Substitutions in a minibinder against a TP901-1 family phage major tail protein

The starting design is a helical minibinder of 75 residues, and the modelling finds no dependable way to seat it on its target, a phage major tail protein of the TP901-1 family. The structures and outcomes described here are all predictions, with no affinity measurements behind them.

Target sequence: MKIQRKYMAHYLNAAFTDPEASYVRLGRDLEEYAPELSANVEKKSNILGETSIVIDSYQKQGEVSPYYAEEGDPLFEKLQAILDGDLVLDDLKTDMVEVKLWGDEDGAYPAVKEECYIEIVSYGGDTTGYQIPFNVHYTGVKTKGTFDPSTKTFTAAG

Starting design: DEVDRMVDGMTPDEFAAFVARLLRNPKLRDVVEFLADEYQAYLAMYDSPEQRERAFRRFRRNIKRFYRQARRLEQ

Structure prediction before any mutation:
């Protein structure tokens, strides 16, 4: 049996640098959100001419396209504030919670929170609506825990 | 609880209609969609009738708990 990508839910923290997390579920307008890994591969040879392949790092990135702006959506409000203020660097830092939908009982689902930076790709959209597509650049700083979708709360494993 | 008695008394067809109604309510839709997606994930993972029945009971219980909480917050 295969587990399809849609059986993982992704919640982006729309609070960014604000003190109380505000998780918004991605994927309502997406067919699929699937972060990609890119390996940094080196070829090394020794003095005997023997070649080895070394993977020394991974870079993880996701694409959220399209993202349609809706009034009252805290993620839209924050993305617009980033555009209006030309915010950069640590102001773009937030986290993503990836939730396994085949999770445990009692409303606590296995989840991993990962630190990321948001890169707005464009704004304006087309005749279908105002759009702010963006990329998610993961840093690799992960916290294992659980997520409650009813309260939109992440609890770190302790 | 009135919500518990209402949901527990539904036939499977009545429950399906109830879920469909909740999906049309914008304030409830996000969580109901998550719970429906969870149910579909379990159906994709399970092959036996017993496992599928447990998945449905879990889905029904989770919808009931959420709706009860949502009704209380409206007060």
């Amino acid at each position: 049996m295969k587990i399809q990508r849609k059986y993982m839910a992704h919640y982006l923290n729309a609070a960014f640098t604000d003190p109380e997390a505000s998780y918004v579920r991605l994927g309502r307008d997406l067919e699929e959100y699937a972060p990609e890994l890119s390996a940094n591969v080196e070829k090394k040879s020794n003095i005997l001419g023997e070649t080895s392949i070394v993977i020394d790092s991974y870079q993880k990135q996701g694409e959220v396209s399209p993202y349609y702006a809706e009034e009252g959506d805290p993620l839209f409000e924050k993305l617009q504030a980033i555009l209006d203020g030309d915010l950069v660097l640590d102001d773009l830092k937030t986290d993503m919670v990836e939730v396994k939908l085949w999770g445990d009982e009692d409303g606590a689902y296995p989840a991993v929170k990962e630190e990321c930076y948001i890169e707005i790709v464009s704004y304006g959209g087309d005749t279908t609506g105002y759009q702010i597509p963006f990329n998610v650049h993961y840093t690799g700083v992960k916290t294992k825990g659980t997520f409650d979708p009813s309260t939109k709360t992440f609890t770190a494993a302790g | 609880d009135e919500v518990d008695r209402m949901v527990d008394g539904m036939t499977p067809d009545e429950f399906a209609a109830f879920v469909a109604r909740l999906l049309r309510n914008p304030k409830l839709r996000d969580v109901v969609e998550f719970l429906a997606d969870e149910y579909q994930a379990y159906l994709a993972m399970y092959d036996s009738p017993e496992q599928r029945e447990r998945a449905f009971r879990r889905f029904r219980r989770n919808i009931k708990r959420f709706y009860r909480q949502a009704r209380r917050l409206e007060q």

Each mutant carries one substitution and is compared with the parent, meaning the best design up to that point.

1. Ala44 to Glu, in the binder's third helix, has an essentially neutral predicted effect. A methyl group gives way to a longer, negatively charged side chain, but neither version settles on the target, so there are no reliable contacts to compare. The starting design remains the parent.

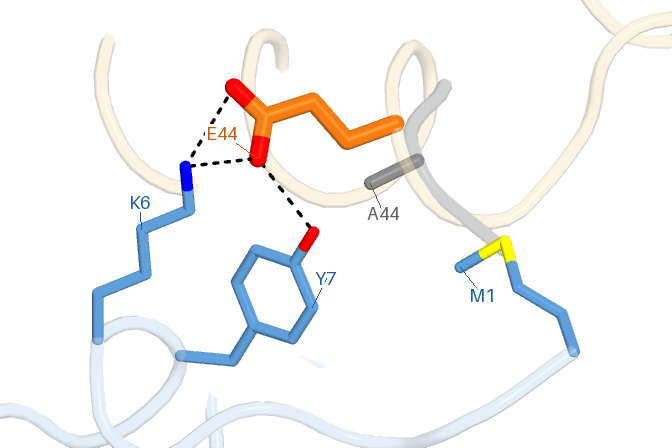
Ala44 to Glu, with the old side chain in gray, the new one in orange, and target residues Met1, Lys6 and Tyr7 in blue. These views use one predicted model apiece and draw its polar contacts as dashes; the text goes by what most predictions agree on, which may be fewer bonds.

2. Asp30 to Gln, earlier in the same helix, has a negative predicted effect. The substitution removes a charge and lengthens the side chain. The binder's placement is uncertain before and after, which leaves the result unexplained, and Asp30 stays.

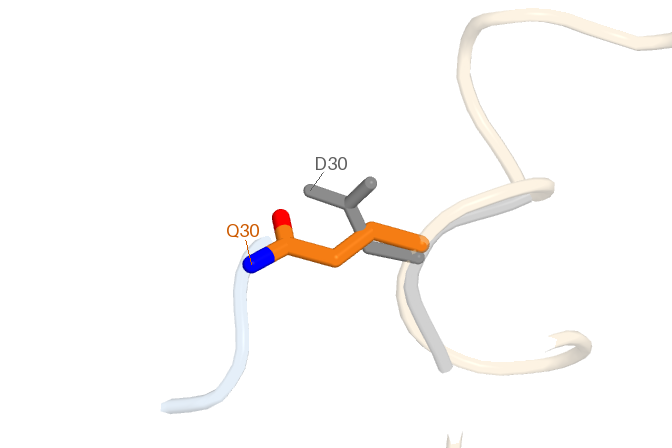
Asp30 to Gln, with the parent laid onto the mutant's pose and no target residue near enough to draw.

3. For Phe34 to Ile, also in helix 3, the predicted effect is negative. The position stays hydrophobic but trades a flat aromatic ring for a smaller, branched group. The ring may be the more useful shape, though neither design docks clearly enough to show why. Phe34 is kept.

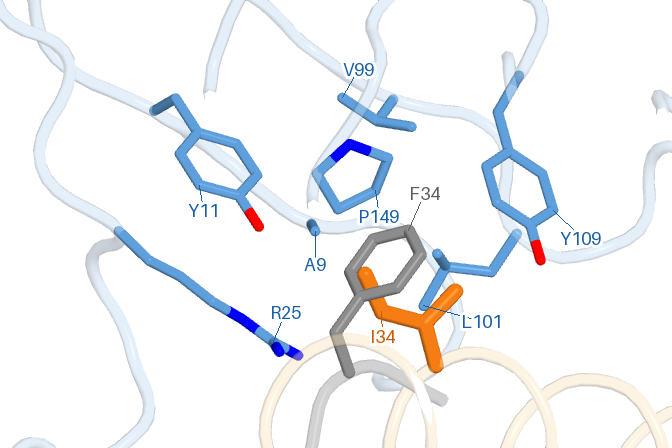
Phe34 to Ile, shown with target residues including Tyr11, Val99, Leu101 and Tyr109.

4. Gln40 to Arg puts a positive charge on helix 3, and the predicted effect is negative. The binder lacks a well-defined position with either the neutral amide or the charged group, so no particular contact can be blamed. The parent is unchanged.

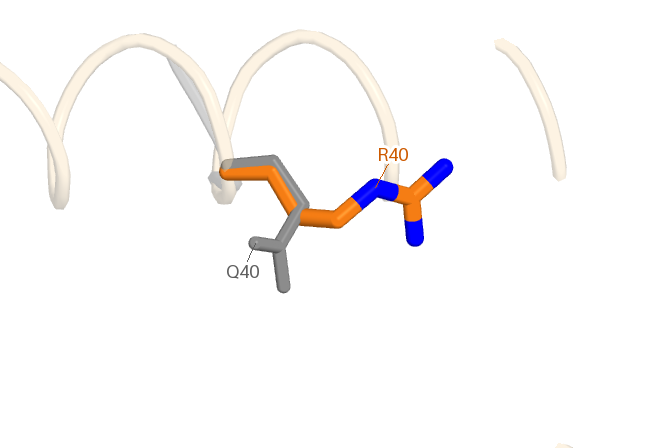
Gln40 to Arg, with the parent superposed on the mutant's pose and no target residue within drawing distance.

5. The predicted effect of Ala41 to Leu, in helix 3, is negative. Leucine offers more hydrophobic surface than alanine but needs much more room. Its bulk could be the difficulty, although without a trustworthy complex that is only a guess. Ala41 is retained.

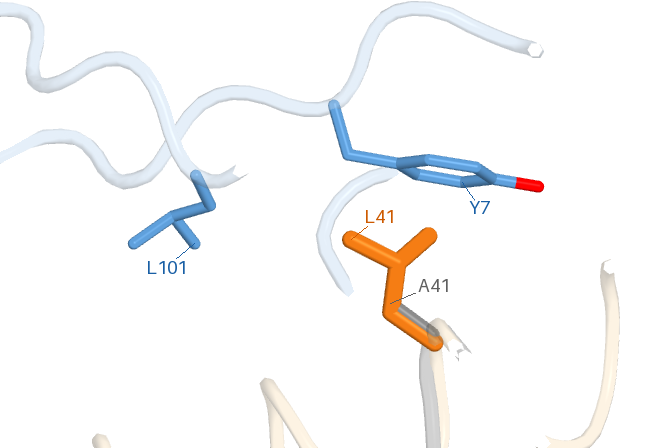
Ala41 to Leu near target Tyr7 and Leu101, with the parent laid onto the mutant's pose.

6. Gln40 to Pro has a negative predicted effect, and the binder's placement is still unresolved. Proline lacks the backbone NH that a helix uses for hydrogen bonding, so it may distort helix 3. Arginine suits helices and also loses here, so distortion cannot be the whole account of this position. Gln40 stays.

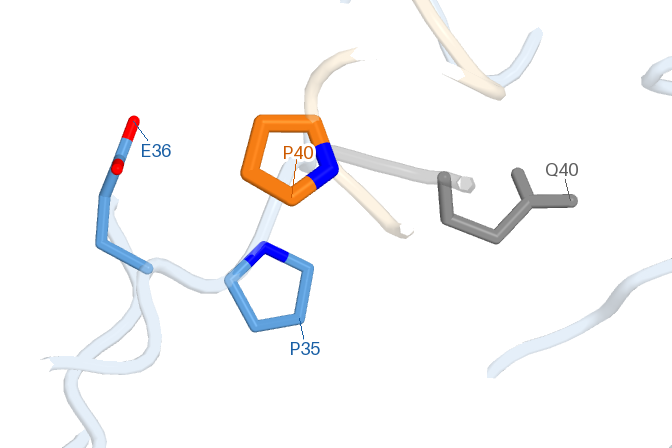
Gln40 to Pro near target Pro35 and Glu36, with the parent overlaid on the mutant's pose.

7. With Glu38 to Ser, in helix 3, the predicted effect is large and positive. The parent has no settled position, whereas the mutant docks in a well-defined way. Ser38 hydrogen-bonds to the backbone of target Leu101 and to target Tyr109, and also rests against that tyrosine. A short hydroxyl side chain probably lets the helix approach closely, where glutamate would have to fit a longer, charged group against a largely hydrophobic surface. This mutant becomes the parent.

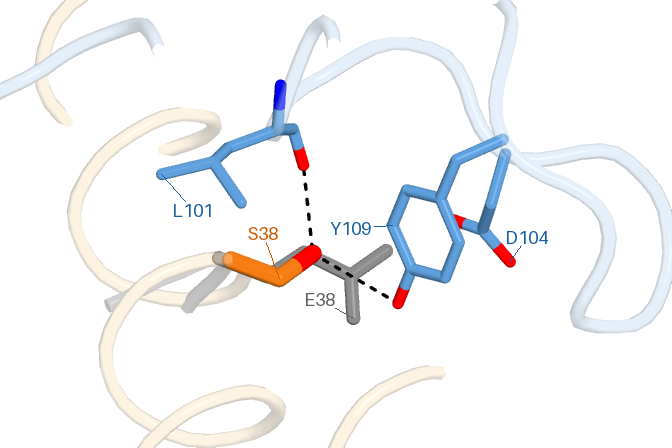
Glu38 to Ser, with target Leu101, Asp104 and Tyr109.

8. Tyr42 to His, one turn further along helix 3, gives a negative predicted effect. Tyr42 lies against target Trp102. Histidine keeps that contact and adds hydrogen bonds to the Trp102 backbone and to target Asp104, while binder Ser38 and Ala41 gain contacts with target Leu101 and Tyr7, respectively. These gains do not explain the loss; perhaps the larger tyrosine ring covers the tryptophan better. Tyr42 is kept.

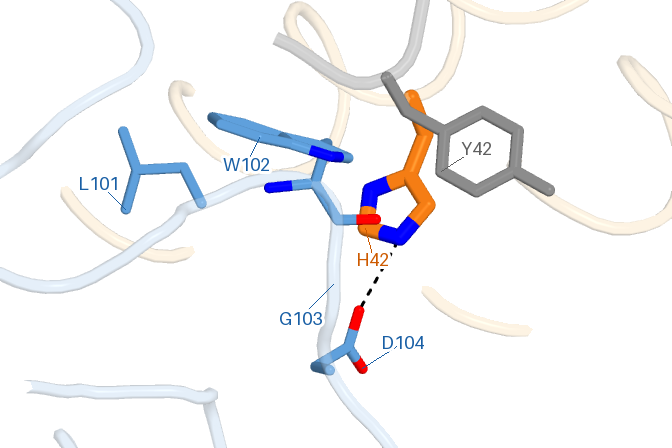
Tyr42 to His beside the target stretch from Leu101 to Asp104.

9. Val31 to Thr, early in helix 3, has a positive predicted effect. Valine touches only target Ser150. Threonine, similar in shape, keeps that contact, adds one with target Pro149 and hydrogen-bonds to the proline's backbone, which suggests that this loop suits a small polar partner. Elsewhere, binder Ser38 meets target Leu101, binder Tyr42 bonds to the backbone of target Gly103, and target Tyr7 gains a contact with binder Ala41 while losing one with Met45. These shifts may contribute too. Thr31 is carried forward.

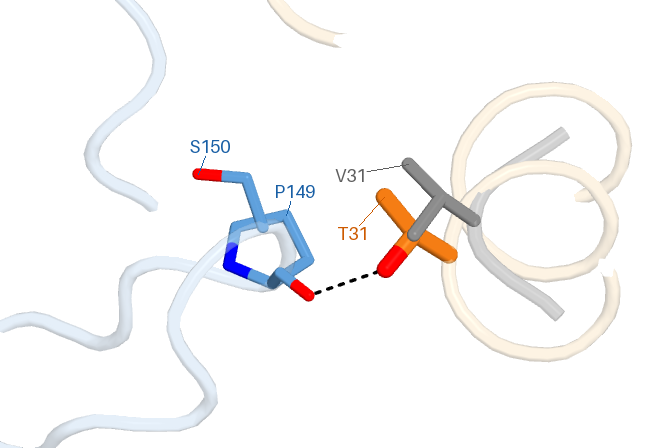
Val31 to Thr, with target Pro149 and Ser150.

10. For Phe34 to Tyr, the predicted effect is strongly negative. In the parent, Phe34 sits in a hydrophobic patch formed by target Ala9, Tyr11, Val99, Leu101, Tyr109 and Pro149. With one added hydroxyl, the binder can no longer be placed reliably. The patch probably has neither room nor a partner for that group. Together with the isoleucine result, this points to a preference for a plain aromatic ring, and Phe34 stays.

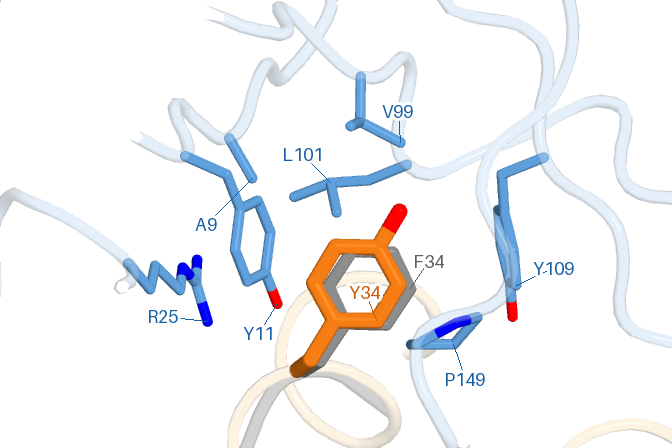
Phe34 to Tyr, with the mutant laid onto the parent's pose among target residues including Ala9, Tyr11, Val99 and Tyr109.

11. Gln69 to Leu lies in helix 4, and its predicted effect is positive. Glutamine hydrogen-bonds to target Ser150, whereas leucine simply leans on it. A salt bridge between binder Asp30 and target Lys152 also disappears. Nonpolar packing against this loop, perhaps helped by leucine's liking for helices, seems to be worth more than the polar links given up. Leu69 joins the parent.

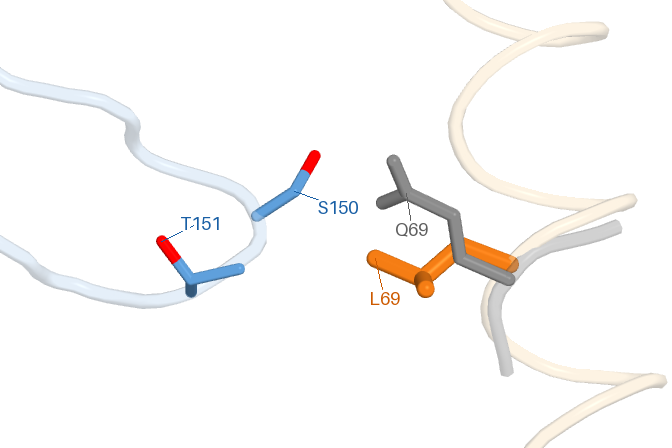
Gln69 to Leu, with target Ser150 and Thr151.

12. A large negative predicted effect follows from Phe66 to His, in helix 4. Packing against target Ser150 is replaced by a hydrogen bond to it. On helix 3, Ala41 gains contacts with target Leu101 and Trp102, but Tyr42 loses its hold on target Trp102, Gly103 and Asp104. The smaller, more polar ring may change how the two helices sit, at a cost to another part of the interface. The parent keeps Phe66.

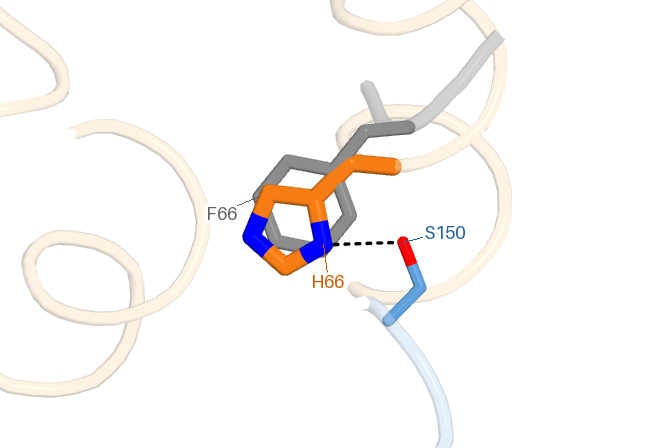
Phe66 to His next to target Ser150.

13. Tyr42 to Asn has a negative predicted effect. Asparagine still touches target Trp102, but tyrosine's hydrogen bonds to the target's Gly103 backbone and Asp104 are gone. New contacts from binder Ala41 to target Leu101 and Trp102 do not compensate. Since histidine loses even while making hydrogen bonds, tyrosine's advantage probably lies in combining a broad ring with a far-reaching hydroxyl. Tyr42 remains.

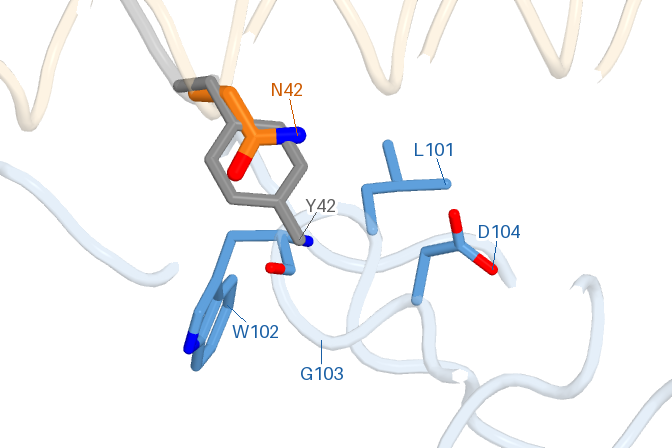
Tyr42 to Asn, with target Leu101, Trp102, Gly103 and Asp104.

14. The predicted effect of Ala41 to Val is strongly negative. Alanine touches target Tyr7, and valine reaches Leu101 and Trp102 as well. Around it the binder rearranges: Tyr42 trades its bond to target Asp104 for one to the Trp102 backbone, Ala44 moves from target Tyr7 to Arg5, Thr31 stops touching target Ser150, and Asp30 pairs with target Lys152 again. The extra bulk may wedge the helix out of position, which would also fit the earlier loss with leucine. Ala41 stays.

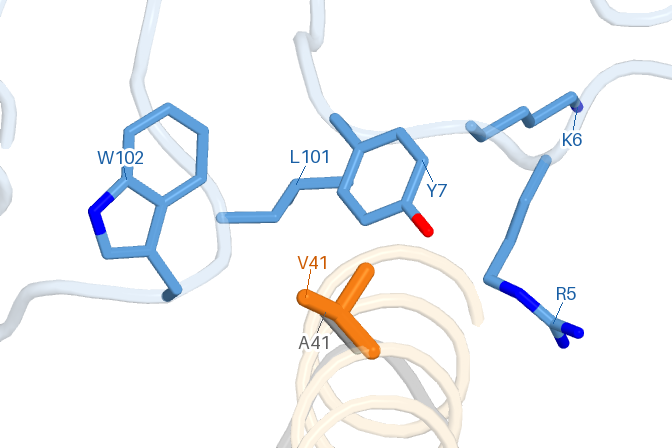
Ala41 to Val, with target Arg5, Lys6, Tyr7, Leu101 and Trp102.

15. With Phe66 to Trp, the predicted effect is large and negative. Both rings lie against target Ser150, but in the mutant binder Thr31 loses its contact with that serine. Binder Asp30 regains its salt bridge to target Lys152, and binder Ala41 reaches target Leu101. These modest changes do not readily explain so large a drop. As histidine also fares badly, the site may need phenylalanine's particular size and nonpolar character, and Phe66 is retained.

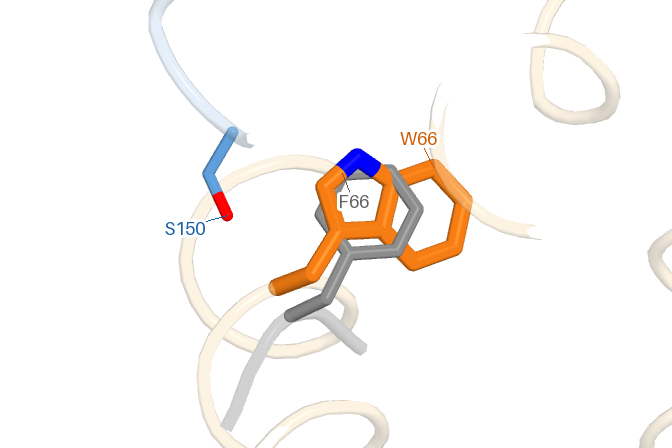
Phe66 to Trp beside target Ser150.

16. Leu69 to Val leaves the prediction about level. Valine touches target Ser150 as leucine does. Binder Arg65 gains a hydrogen bond to that serine, and binder Thr31 shifts its packing from Ser150 to target Pro149. Position 69 appears to accept either aliphatic side chain, and the parent keeps Leu69.

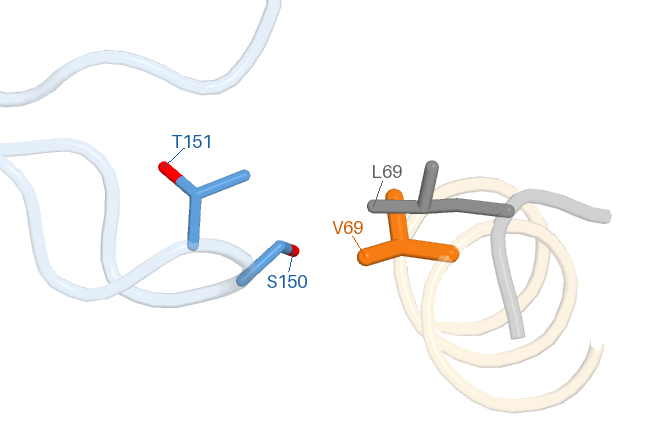
Leu69 to Val, with target Ser150 and Thr151.

The best design overall is mutant 11, which combines Glu38 to Ser, Val31 to Thr and Gln69 to Leu. Its modelled interface is well defined, and it is predicted to be far better than the starting design.

Final design: DEVDRMVDGMTPDEFAAFVARLLRNPKLRDTVEFLADSYQAYLAMYDSPEQRERAFRRFRRNIKRFYRLARRLEQ

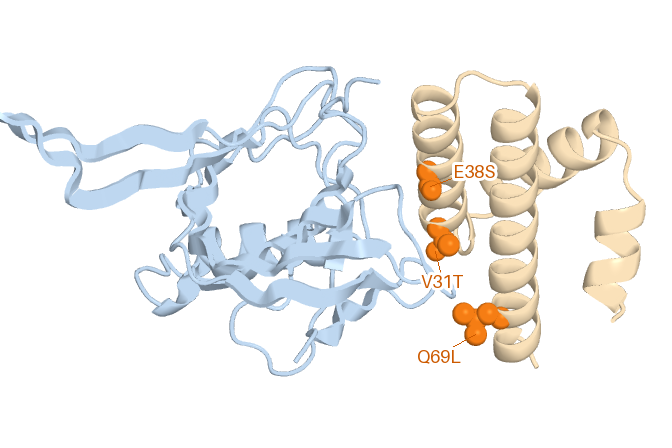
The whole final complex, with the target in pale blue, the binder in pale orange and the side chains that differ from the start as orange spheres.

The predictions favor a binder that lays helix 3 closely across the target's hydrophobic patch, with Phe34 at its centre. Close approach seems to depend on small side chains: serine at 38, bonding to target Tyr109 and the Leu101 backbone, and alanine at 41, against target Tyr7. On either side, the models prefer threonine at 31 for the backbone of target Pro149 and tyrosine at 42 for the target loop from Trp102 to Asp104. From helix 4, they favor phenylalanine at 66 and leucine or valine at 69 against target Ser150.

Other modelled contacts surround this core, though their individual worth is not established. Binder Asp30 and Glu33 pair with target Arg28, binder Asp37 with target Arg25, and binder Arg58 with target Asp104. Binder Asn62 bonds to target Asp104 and Tyr109, and binder Met45 rests on target Met1 and Trp102.

The predictions disfavor glutamate at 38, added bulk at 41, smaller polar residues at 42, and even close aromatic relatives of phenylalanine at 34 and 66. At these positions, fit of size and shape appears to matter more than an extra contact or hydrogen bond.